Fitting a nanobody to ribonuclease VapC

A surface that mixes oily and charged side chains poses an awkward problem: a binder must cover the former without depriving the latter of polar partners. The target here, bacterial ribonuclease VapC, presented such a surface, mostly on helices. All structures and binding effects described are computational estimates, which only experiments could confirm.

Target sequence: MRAVFADTSYWLALLISKDSLHRKARALSESLRNARVITSEMVLAELLNDCSHRGAALRRTAVLMIGDLRRKMEVLIVPQTSVQFREALSLYEQRDDKRWSLTDCASFQIMRRDRMTQALTHDRHFEQAGFQALLRG

Starting nanobody: EVQLVESGGGVVQPGGSLRLSCAASGFTFSDSGMYWYRQAAGIERELIATIDDGGSTFYVDSVKGRFTISRDNSENTMYLQMNSLRAEDTGLYYCARFDLRPRFGLYWGQGTLVTVSS

Here is the predicted structure of the unmutated complex.
Amino acid sequence: MRAVFADTSYWLALLISKDSLHRKARALSESLRNARVITSEMVLAELLNDCSHRGAALRRTAVLMIGDLRRKMEVLIVPQTSVQFREALSLYEQRDDKRWSLTDCASFQIMRRDRMTQALTHDRHFEQAGFQALLRG
Amino acid sequence: EVQLVESGGGVVQPGGSLRLSCAASGFTFSDSGMYWYRQAAGIERELIATIDDGGSTFYVDSVKGRFTISRDNSENTMYLQMNSLRAEDTGLYYCARFDLRPRFGLYWGQGTLVTVSS
């Protein structure tokens, strides 16, 4: 089964109907109906932090979505561990020539470990790291 | 195929009550969070209440204390008990769920009309 990594911009695009990427994110989701979707607790933390100041309705919708994702067999939420944090921090320190967030670095290490090449993201940092950013096409 | 069918709408006087139902099929209802939205004329749909798979509820301030969301997993049905109805509660009421397949996003029923007028 093919695996794709889902980043914060993808989840936001799905949740916010007025988001400029909303229609594209839904179309991509339909085209990938047979794929396993991989995301991480660090991505979901970033999502929830972004939703914190966007009103109670979106905040609640994000929480409910995450609950549904945790119950789906076709979705894997990679848990945050101290080892993953330290590995991400190491990459963050090593690539001081880039503007990659710690979340980006954690995501890239998950993708490399599991040999994924495609990400549901609009973030150009994924392309800089050698991945295909499916929301940018 | 996923289906959500709302019912129970009608015309009521201010201060009256209505109970809306959402019959669900095509997914494992007991595993899903469920939503009620409403849409007044000329306005975008707004969230009014949610209930998660464990029965935990959320209400927006405009309906808190007047509306009660509930679910019956044995009947695959969600309910919205609406008390102390006001003219501003008039609108189409939709049940919804967030779905991963065939596409990620909110899925809506057809809606049921609630009219609060004297």
């Amino acid at each position: 089964m093919r695996a794709v990594f889902a980043d914060t911009s993808y989840w936001l695009a799905l949740l916010i109907s007025k988001d400029s990427l909303h229609r594209k994110a839904r179309a991509l989701s339909e085209s990938l109906r047979n794929a396993r979707v991989i995301t991480s607790e660090m991505v979901l933390a970033e999502l929830l932090n972004d939703c914190s100041h966007r009103g109670a309705a979106l905040r609640r919708t994000a929480v409910l979505m995450i609950g549904d994702l945790r119950r789906k067999m076709e979705v894997l939420i990679v848990p945050q561990t101290s080892v993953q944090f330290r590995e991400a921090l190491s990459l963050y320190e090593q690539r001081d020539d880039k503007r990659w967030s710690l979340t980006d670095c954690a995501s890239f290490q998950i993708m490399r470990r599991d040999r994924m090449t495609q990400a549901l993201t609009h973030d150009r940092h994924f392309e800089q790291a050698g991945f295909q950013a499916l929301l940018r096409g | 195929e996923v289906q959500l069918v709302e019912s129970g709408g009608g015309v009521v006087q201010p201060g009256g009550s209505l109970r809306l139902s959402c019959a669900a099929s095509g997914f494992t209802f007991s595993d899903s969070g469920m939503y009620w939205y409403r849409q007044a004329a000329g306005i975008e749909r707004e969230l009014i209440a949610t209930i998660d798979d464990g029965g935990s509820t959320f209400y927006v301030d405009s309906v808190k204390g007047r509306f009660t969301i509930s679910r019956d997993n044995s009947e695959n049905t969600m309910y919205l008990q609406m008390n102390s109805l006001r003219a501003e509660d008039t609108g189409l009421y939709y049940c919804a769920r967030f779905d991963l397949r065939p596409r990620f996003g909110l899925y809506w029923g057809q809606g049921t009309l609630v009219t609060v007028s004297s």

Residues are numbered sequentially along each chain, not by an antibody scheme. A script made each variant by editing the best nanobody so far, called the reference, and each outcome is relative to that reference.

1. Pro102Tyr and Phe104Leu changed CDR3, the nanobody's third binding loop. The starting design had no reliable placement on VapC, so the old residues had no assignable contacts. The pair was predicted to weaken binding and was dropped. Placement stayed uncertain, leaving the loss unexplained.

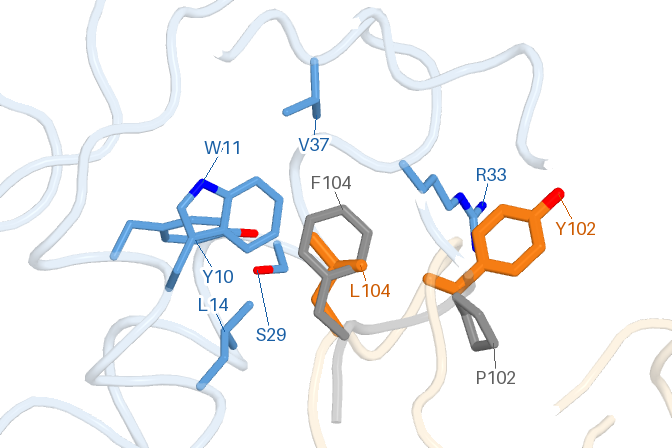
Pro102Tyr and Phe104Leu with target Tyr10, Trp11 and Arg33, showing old side chains in gray, new ones in orange and target residues in blue. These views use one predicted model apiece and draw its polar contacts as dashes; some don't hold up in repeat predictions, and the text doesn't count them.

2. Thr50Ile in CDR2 and Arg101Phe in CDR3 replaced two polar residues, whose partners were unknown, with hydrophobic ones. Predicted binding was weaker, and the start remained the reference. No dependable pose emerged, and neither edit could be blamed individually.

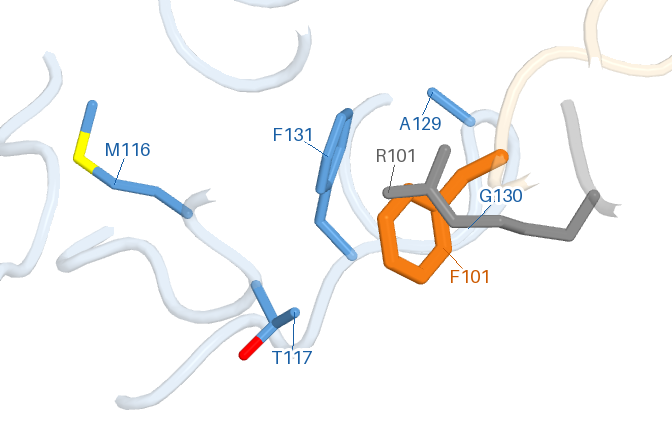
Arg101Phe with target Met116, Thr117 and Phe131.

3. Ser32Tyr and Gly33Ala enlarged two CDR1 residues, while Arg103His shortened one in CDR3. Predicted binding was essentially unchanged, and the edits were not kept. The nanobody still lacked a defined position on the target.

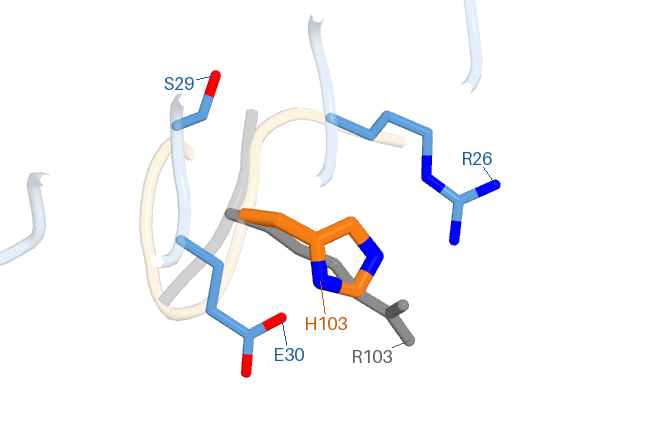
Arg103His with target Arg26, Ser29 and Glu30.

4. Thr50Trp, Phe104Trp and Gly105Tyr put large aromatic rings into CDR2 and CDR3. The combination was computed to be unfavorable and was discarded. The added surface produced no trustworthy interface.

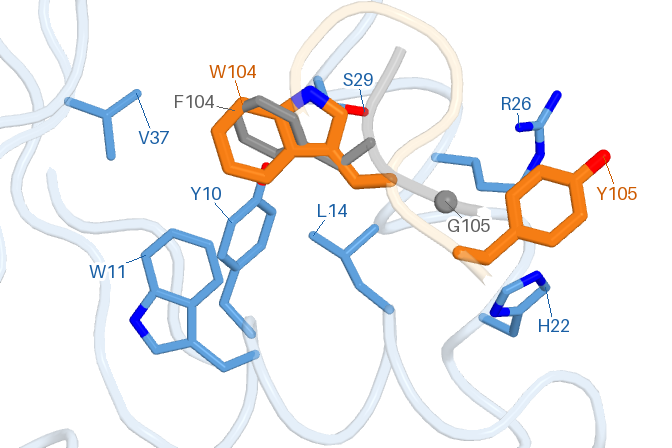
Phe104Trp and Gly105Tyr with target Trp11, His22 and Arg26.

5. Thr50Val exchanged a CDR2 hydroxyl for a methyl group, preserving the side chain's shape. It was predicted to weaken binding and was set aside. This suggested that the hydroxyl mattered, although no reliable pose showed how.

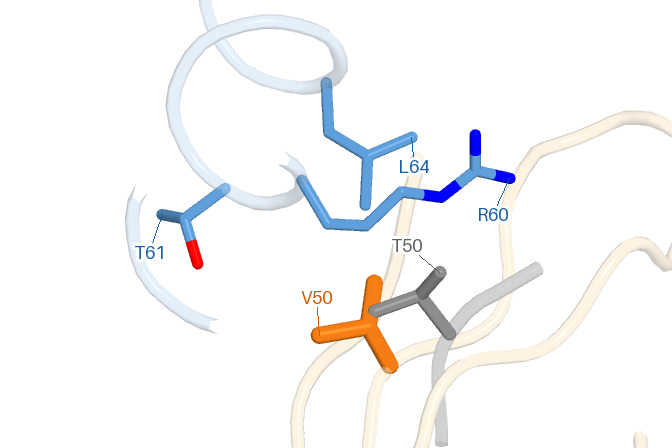
Thr50Val with target Arg60, Thr61 and Leu64.

6. Gly33Val placed a branched side chain in CDR1 where there had been none. Predicted binding was weaker, so glycine stayed. Valine may have crowded or stiffened the loop, but the complex was too uncertain to tell.

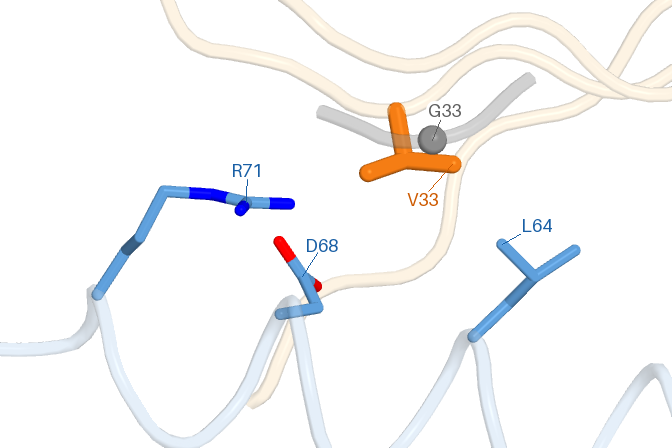
Gly33Val with target Leu64, Asp68 and Arg71.

7. Arg101Lys kept a positive charge in CDR3 while trading guanidinium for an amine. The edit was computed to be unfavorable and was not retained. There were no dependable contacts to explain why.

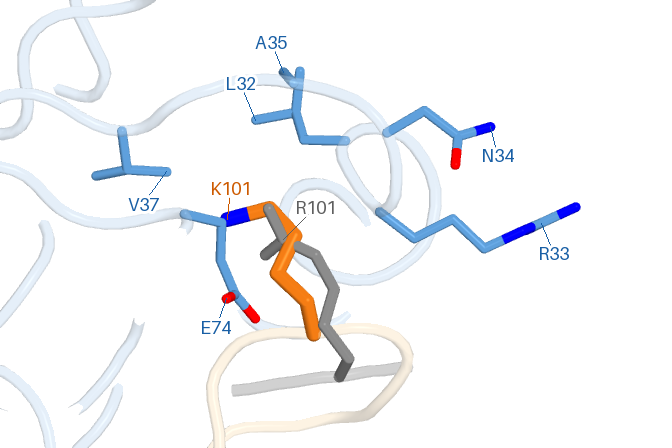
Arg101Lys with target Leu32, Arg33 and Glu74.

8. Asp31Ser in CDR1 accompanied Arg101Phe and Pro102Tyr in CDR3, all at positions without established partners. The variant was predicted to strengthen binding and became the reference. A well-defined complex appeared, with nanobody Phe101 against target Leu32, Val37, Glu74 and Val75. Nanobody Ser31 only grazed target Asp68 and Arg71, and the new tyrosine had no persistent contact. The phenyl ring plausibly suited the leucine and valines, but it could not take sole credit: both CDR3 edits had appeared separately in unfavorable variants.

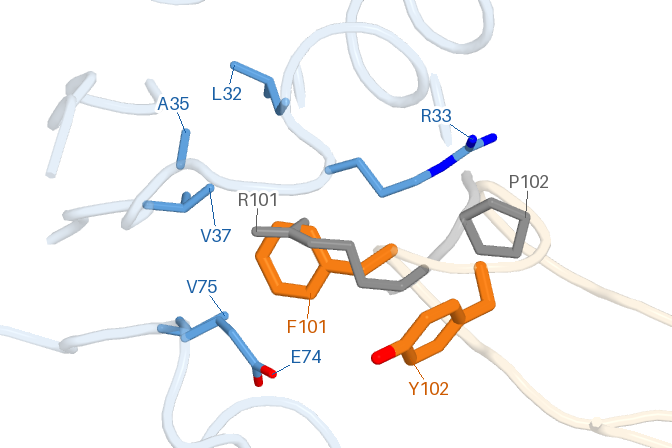
Arg101Phe and Pro102Tyr with target Leu32, Val37, Glu74 and Val75.

9. Thr50Met, Ser56Gln and Phe101Ile altered CDR2 and CDR3. The threonine had hydrogen-bonded to target Arg60 and rested against it and Leu64, the serine had brushed Arg60, and the phenylalanine had covered the patch around target Val37. Predicted binding was far weaker, and the reference stood. The defined pose vanished, perhaps through loss of the threonine hydroxyl or the ring, though the effects could not be separated.

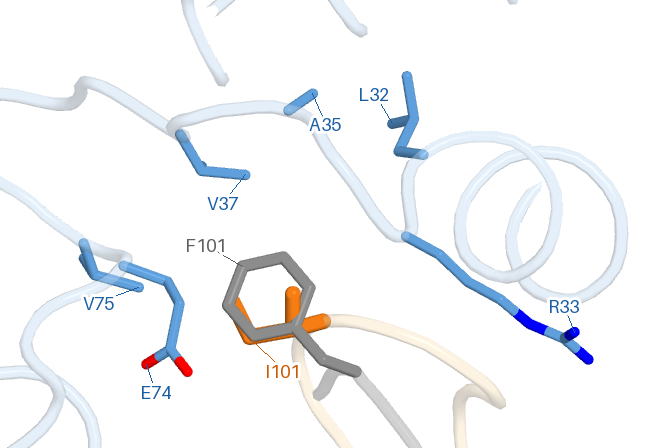
Phe101Ile with target Leu32, Val37, Glu74 and Val75.

10. Phe104Asp replaced a CDR3 residue that had lain against target Ser29, Glu30 and Arg33, its backbone hydrogen-bonded to Arg26. The edit was predicted to strengthen binding greatly and was carried forward. The aspartate only skimmed target Arg26, but nanobody Phe98, Leu100 and Arg103 gained packing against target Leu69, Lys72 and Glu30, respectively. Nanobody Phe101 lost touch with target Val75. A small acid probably suited this polar, arginine-bearing surface better than a hydrophobic ring and let the loop settle differently. Consistent with this, leucine and tryptophan here had belonged to unfavorable variants.

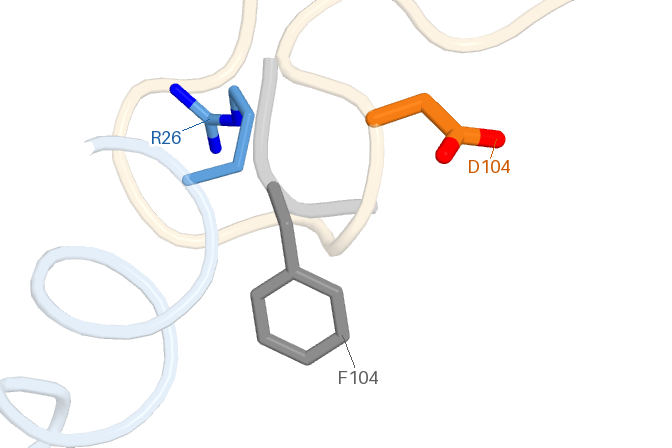
Phe104Asp with target Arg26.

11. Ser32Tyr and Phe58Trp enlarged a CDR1 serine that had lightly touched target Asp68 and a CDR2 ring that had rested on target Ala56, Ala57 and Arg60. The pair was computed to be favorable and entered the reference. Both new residues kept the same partners. Elsewhere, nanobody Tyr35 and Leu100 lost packing against target Thr61 and Lys72, respectively, and nanobody Arg103 lost a salt bridge to target Glu30. These contacts did not explain the gain.

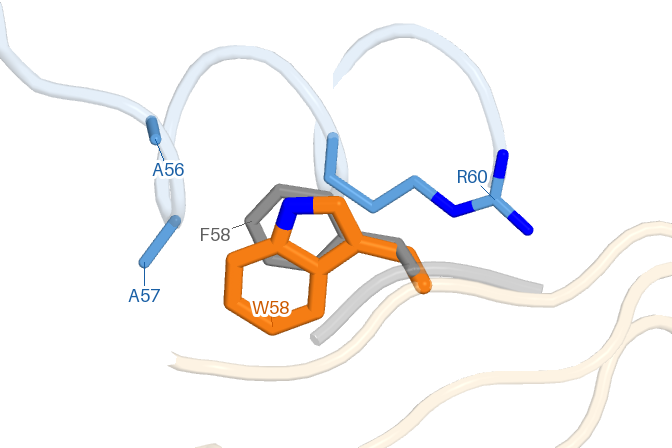
Phe58Trp with target Ala56, Ala57 and Arg60.

12. Gly33Ala, Asp53Ser and Trp58Phe came together. The glycine backbone had hydrogen-bonded to target Asp68, the CDR2 aspartate had formed a salt bridge with target Arg71, and the tryptophan had covered target Ala56, Ala57 and Arg60. Predicted binding was weaker, and the edits were dropped. The alanine met target Leu64 instead of Asp68, the serine hydrogen-bonded to Arg71, and the smaller ring kept its neighbors. Nanobody Thr50 no longer packed against target Arg60. Losing the charge pair may have contributed, but that edit was not isolated.

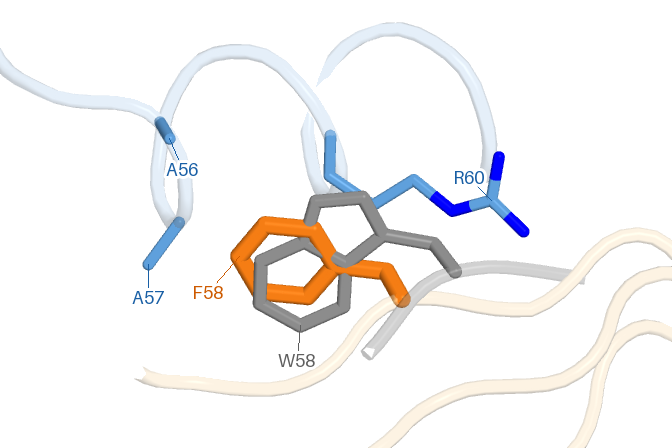
Trp58Phe with target Ala56, Ala57 and Arg60.

13. Gly33Ala and Trp58Phe again replaced the glycine bonded to target Asp68 and the tryptophan over target Ala56, Ala57 and Arg60, this time with nanobody Asp53 intact. The pair was predicted to weaken binding and was not adopted. As before, the alanine reached target Leu64, the ring kept its partners, and nanobody Thr50 lost packing against target Arg60. The new methyl contact apparently did not repay the lost hydrogen bond, packing or ring surface.

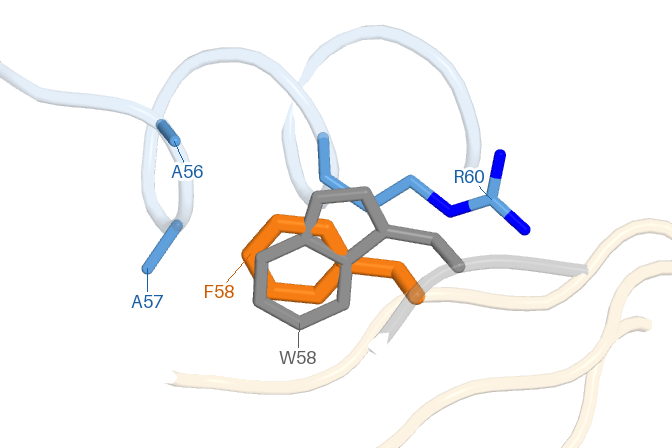
Trp58Phe beside target Ala56, Ala57 and Arg60.

14. Gly33Ala and Trp58Phe, starting from those same contacts, were joined by Leu106Phe, at a CDR3 position with no lasting target partner. Predicted binding was stronger, and all three edits entered the reference. The first two made the same contacts as in variant 13, and Phe106 found no steady partner. The backbone of nanobody Asp104 gained a hydrogen bond to target Glu30, nanobody Arg97 no longer sat near the like-charged target Lys72, and nanobody Phe98 lost contact with target Leu69. Comparison with variant 13 assigned the gain to Leu106Phe, which presumably acted indirectly, reshaping the loop and easing repulsion.

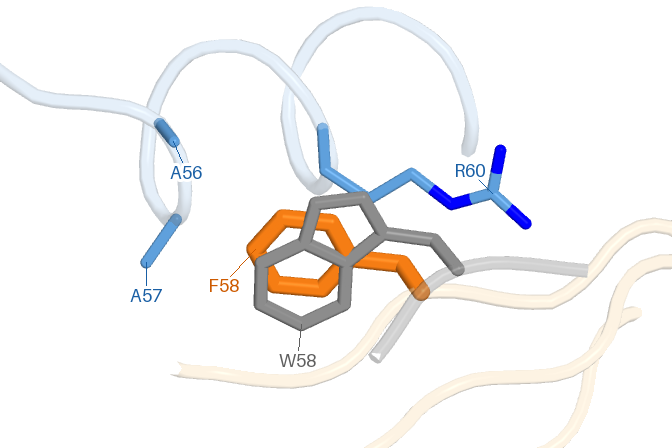
Trp58Phe shown with target Ala56, Ala57 and Arg60.

15. Thr50Trp and Phe58Trp enlarged two CDR2 residues. The threonine had hydrogen-bonded to target Arg60 and touched Leu64, while the phenylalanine had lain over target Ala56, Ala57 and Arg60. The pair was computed to be strongly unfavorable and was discarded. No reliable complex remained. Because Trp58 had been accommodated earlier, the likelier cause was added bulk and a missing hydroxyl at nanobody position 50.

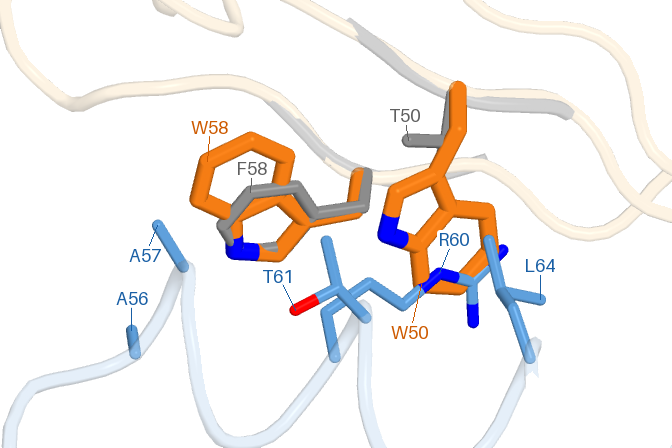
Thr50Trp and Phe58Trp with target Ala56, Ala57, Arg60 and Leu64.

16. Tyr35Pro in CDR1 accompanied Ser56Gly and Phe58Arg in CDR2. The tyrosine had touched target Leu64, the serine backbone had hydrogen-bonded to target Arg60, and the phenylalanine had covered that arginine and two nearby alanines. Predicted binding was much weaker, leaving the reference unchanged. The nanobody could no longer be placed with confidence. Proline may have distorted the backbone, glycine loosened the loop, or arginine repelled target Arg60.

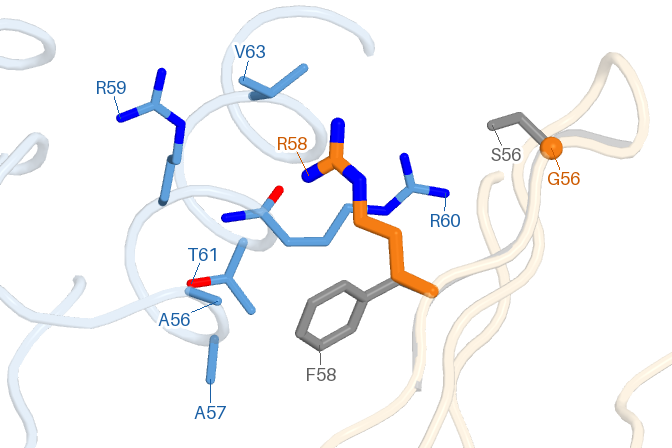
Ser56Gly and Phe58Arg with target Ala56, Ala57, Arg59 and Arg60.

The best design was variant 14, with a confidently modelled interface and far stronger predicted binding than the start. It carried Asp31Ser, Ser32Tyr, Gly33Ala, Arg101Phe, Pro102Tyr, Phe104Asp and Leu106Phe, position 58 having returned to phenylalanine.

Final nanobody: EVQLVESGGGVVQPGGSLRLSCAASGFTFSSYAMYWYRQAAGIERELIATIDDGGSTFYVDSVKGRFTISRDNSENTMYLQMNSLRAEDTGLYYCARFDLFYRDGFYWGQGTLVTVSS

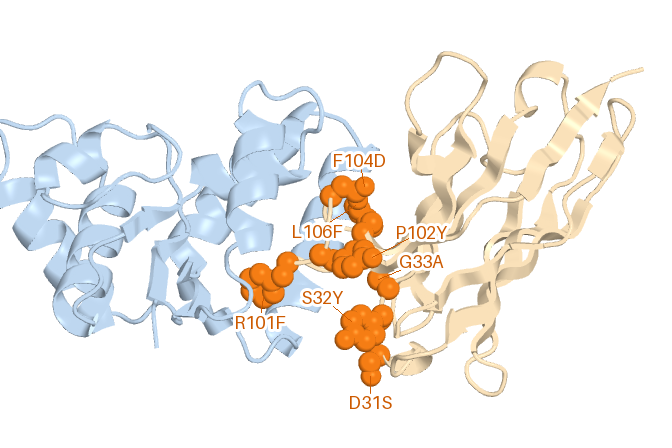
The final complex, with the target pale blue, the nanobody pale orange and side chains that differ from the start as orange spheres.

The predictions favored hydrophobic packing supported by matched polar groups. In CDR3, an aromatic residue at 101 covered the patch around target Leu32 and Val37, a leucine at 100 met target Trp11 and Leu69, and a ring at 98 lay on target Met65 and Asp68. Nanobody Ala33, Tyr35 and Thr50 gathered around target Leu64, while target Arg60 received a ring from position 58 and hydrogen bonds from nanobody Thr50 and the Ser56 backbone. Nanobody Asp53 and Asp99 paired with target Arg71 and Lys72, and the CDR3 backbone bonded to target Arg26, Glu30 and Arg33. Nanobody positions 98 to 100 were never edited, so their roles rested on the modelled structure alone.

For a binder to this site, the predictions favored a small hydroxyl-bearing side chain at 50, aromatic rings at 58 and 101, a small acid at 104, and phenylalanine at 106 for indirect support. They disfavored hydrophobic replacements at 50, valine at 33, a bulky hydrophobe at 104, and combinations that removed the rings at 35, 58 or 101.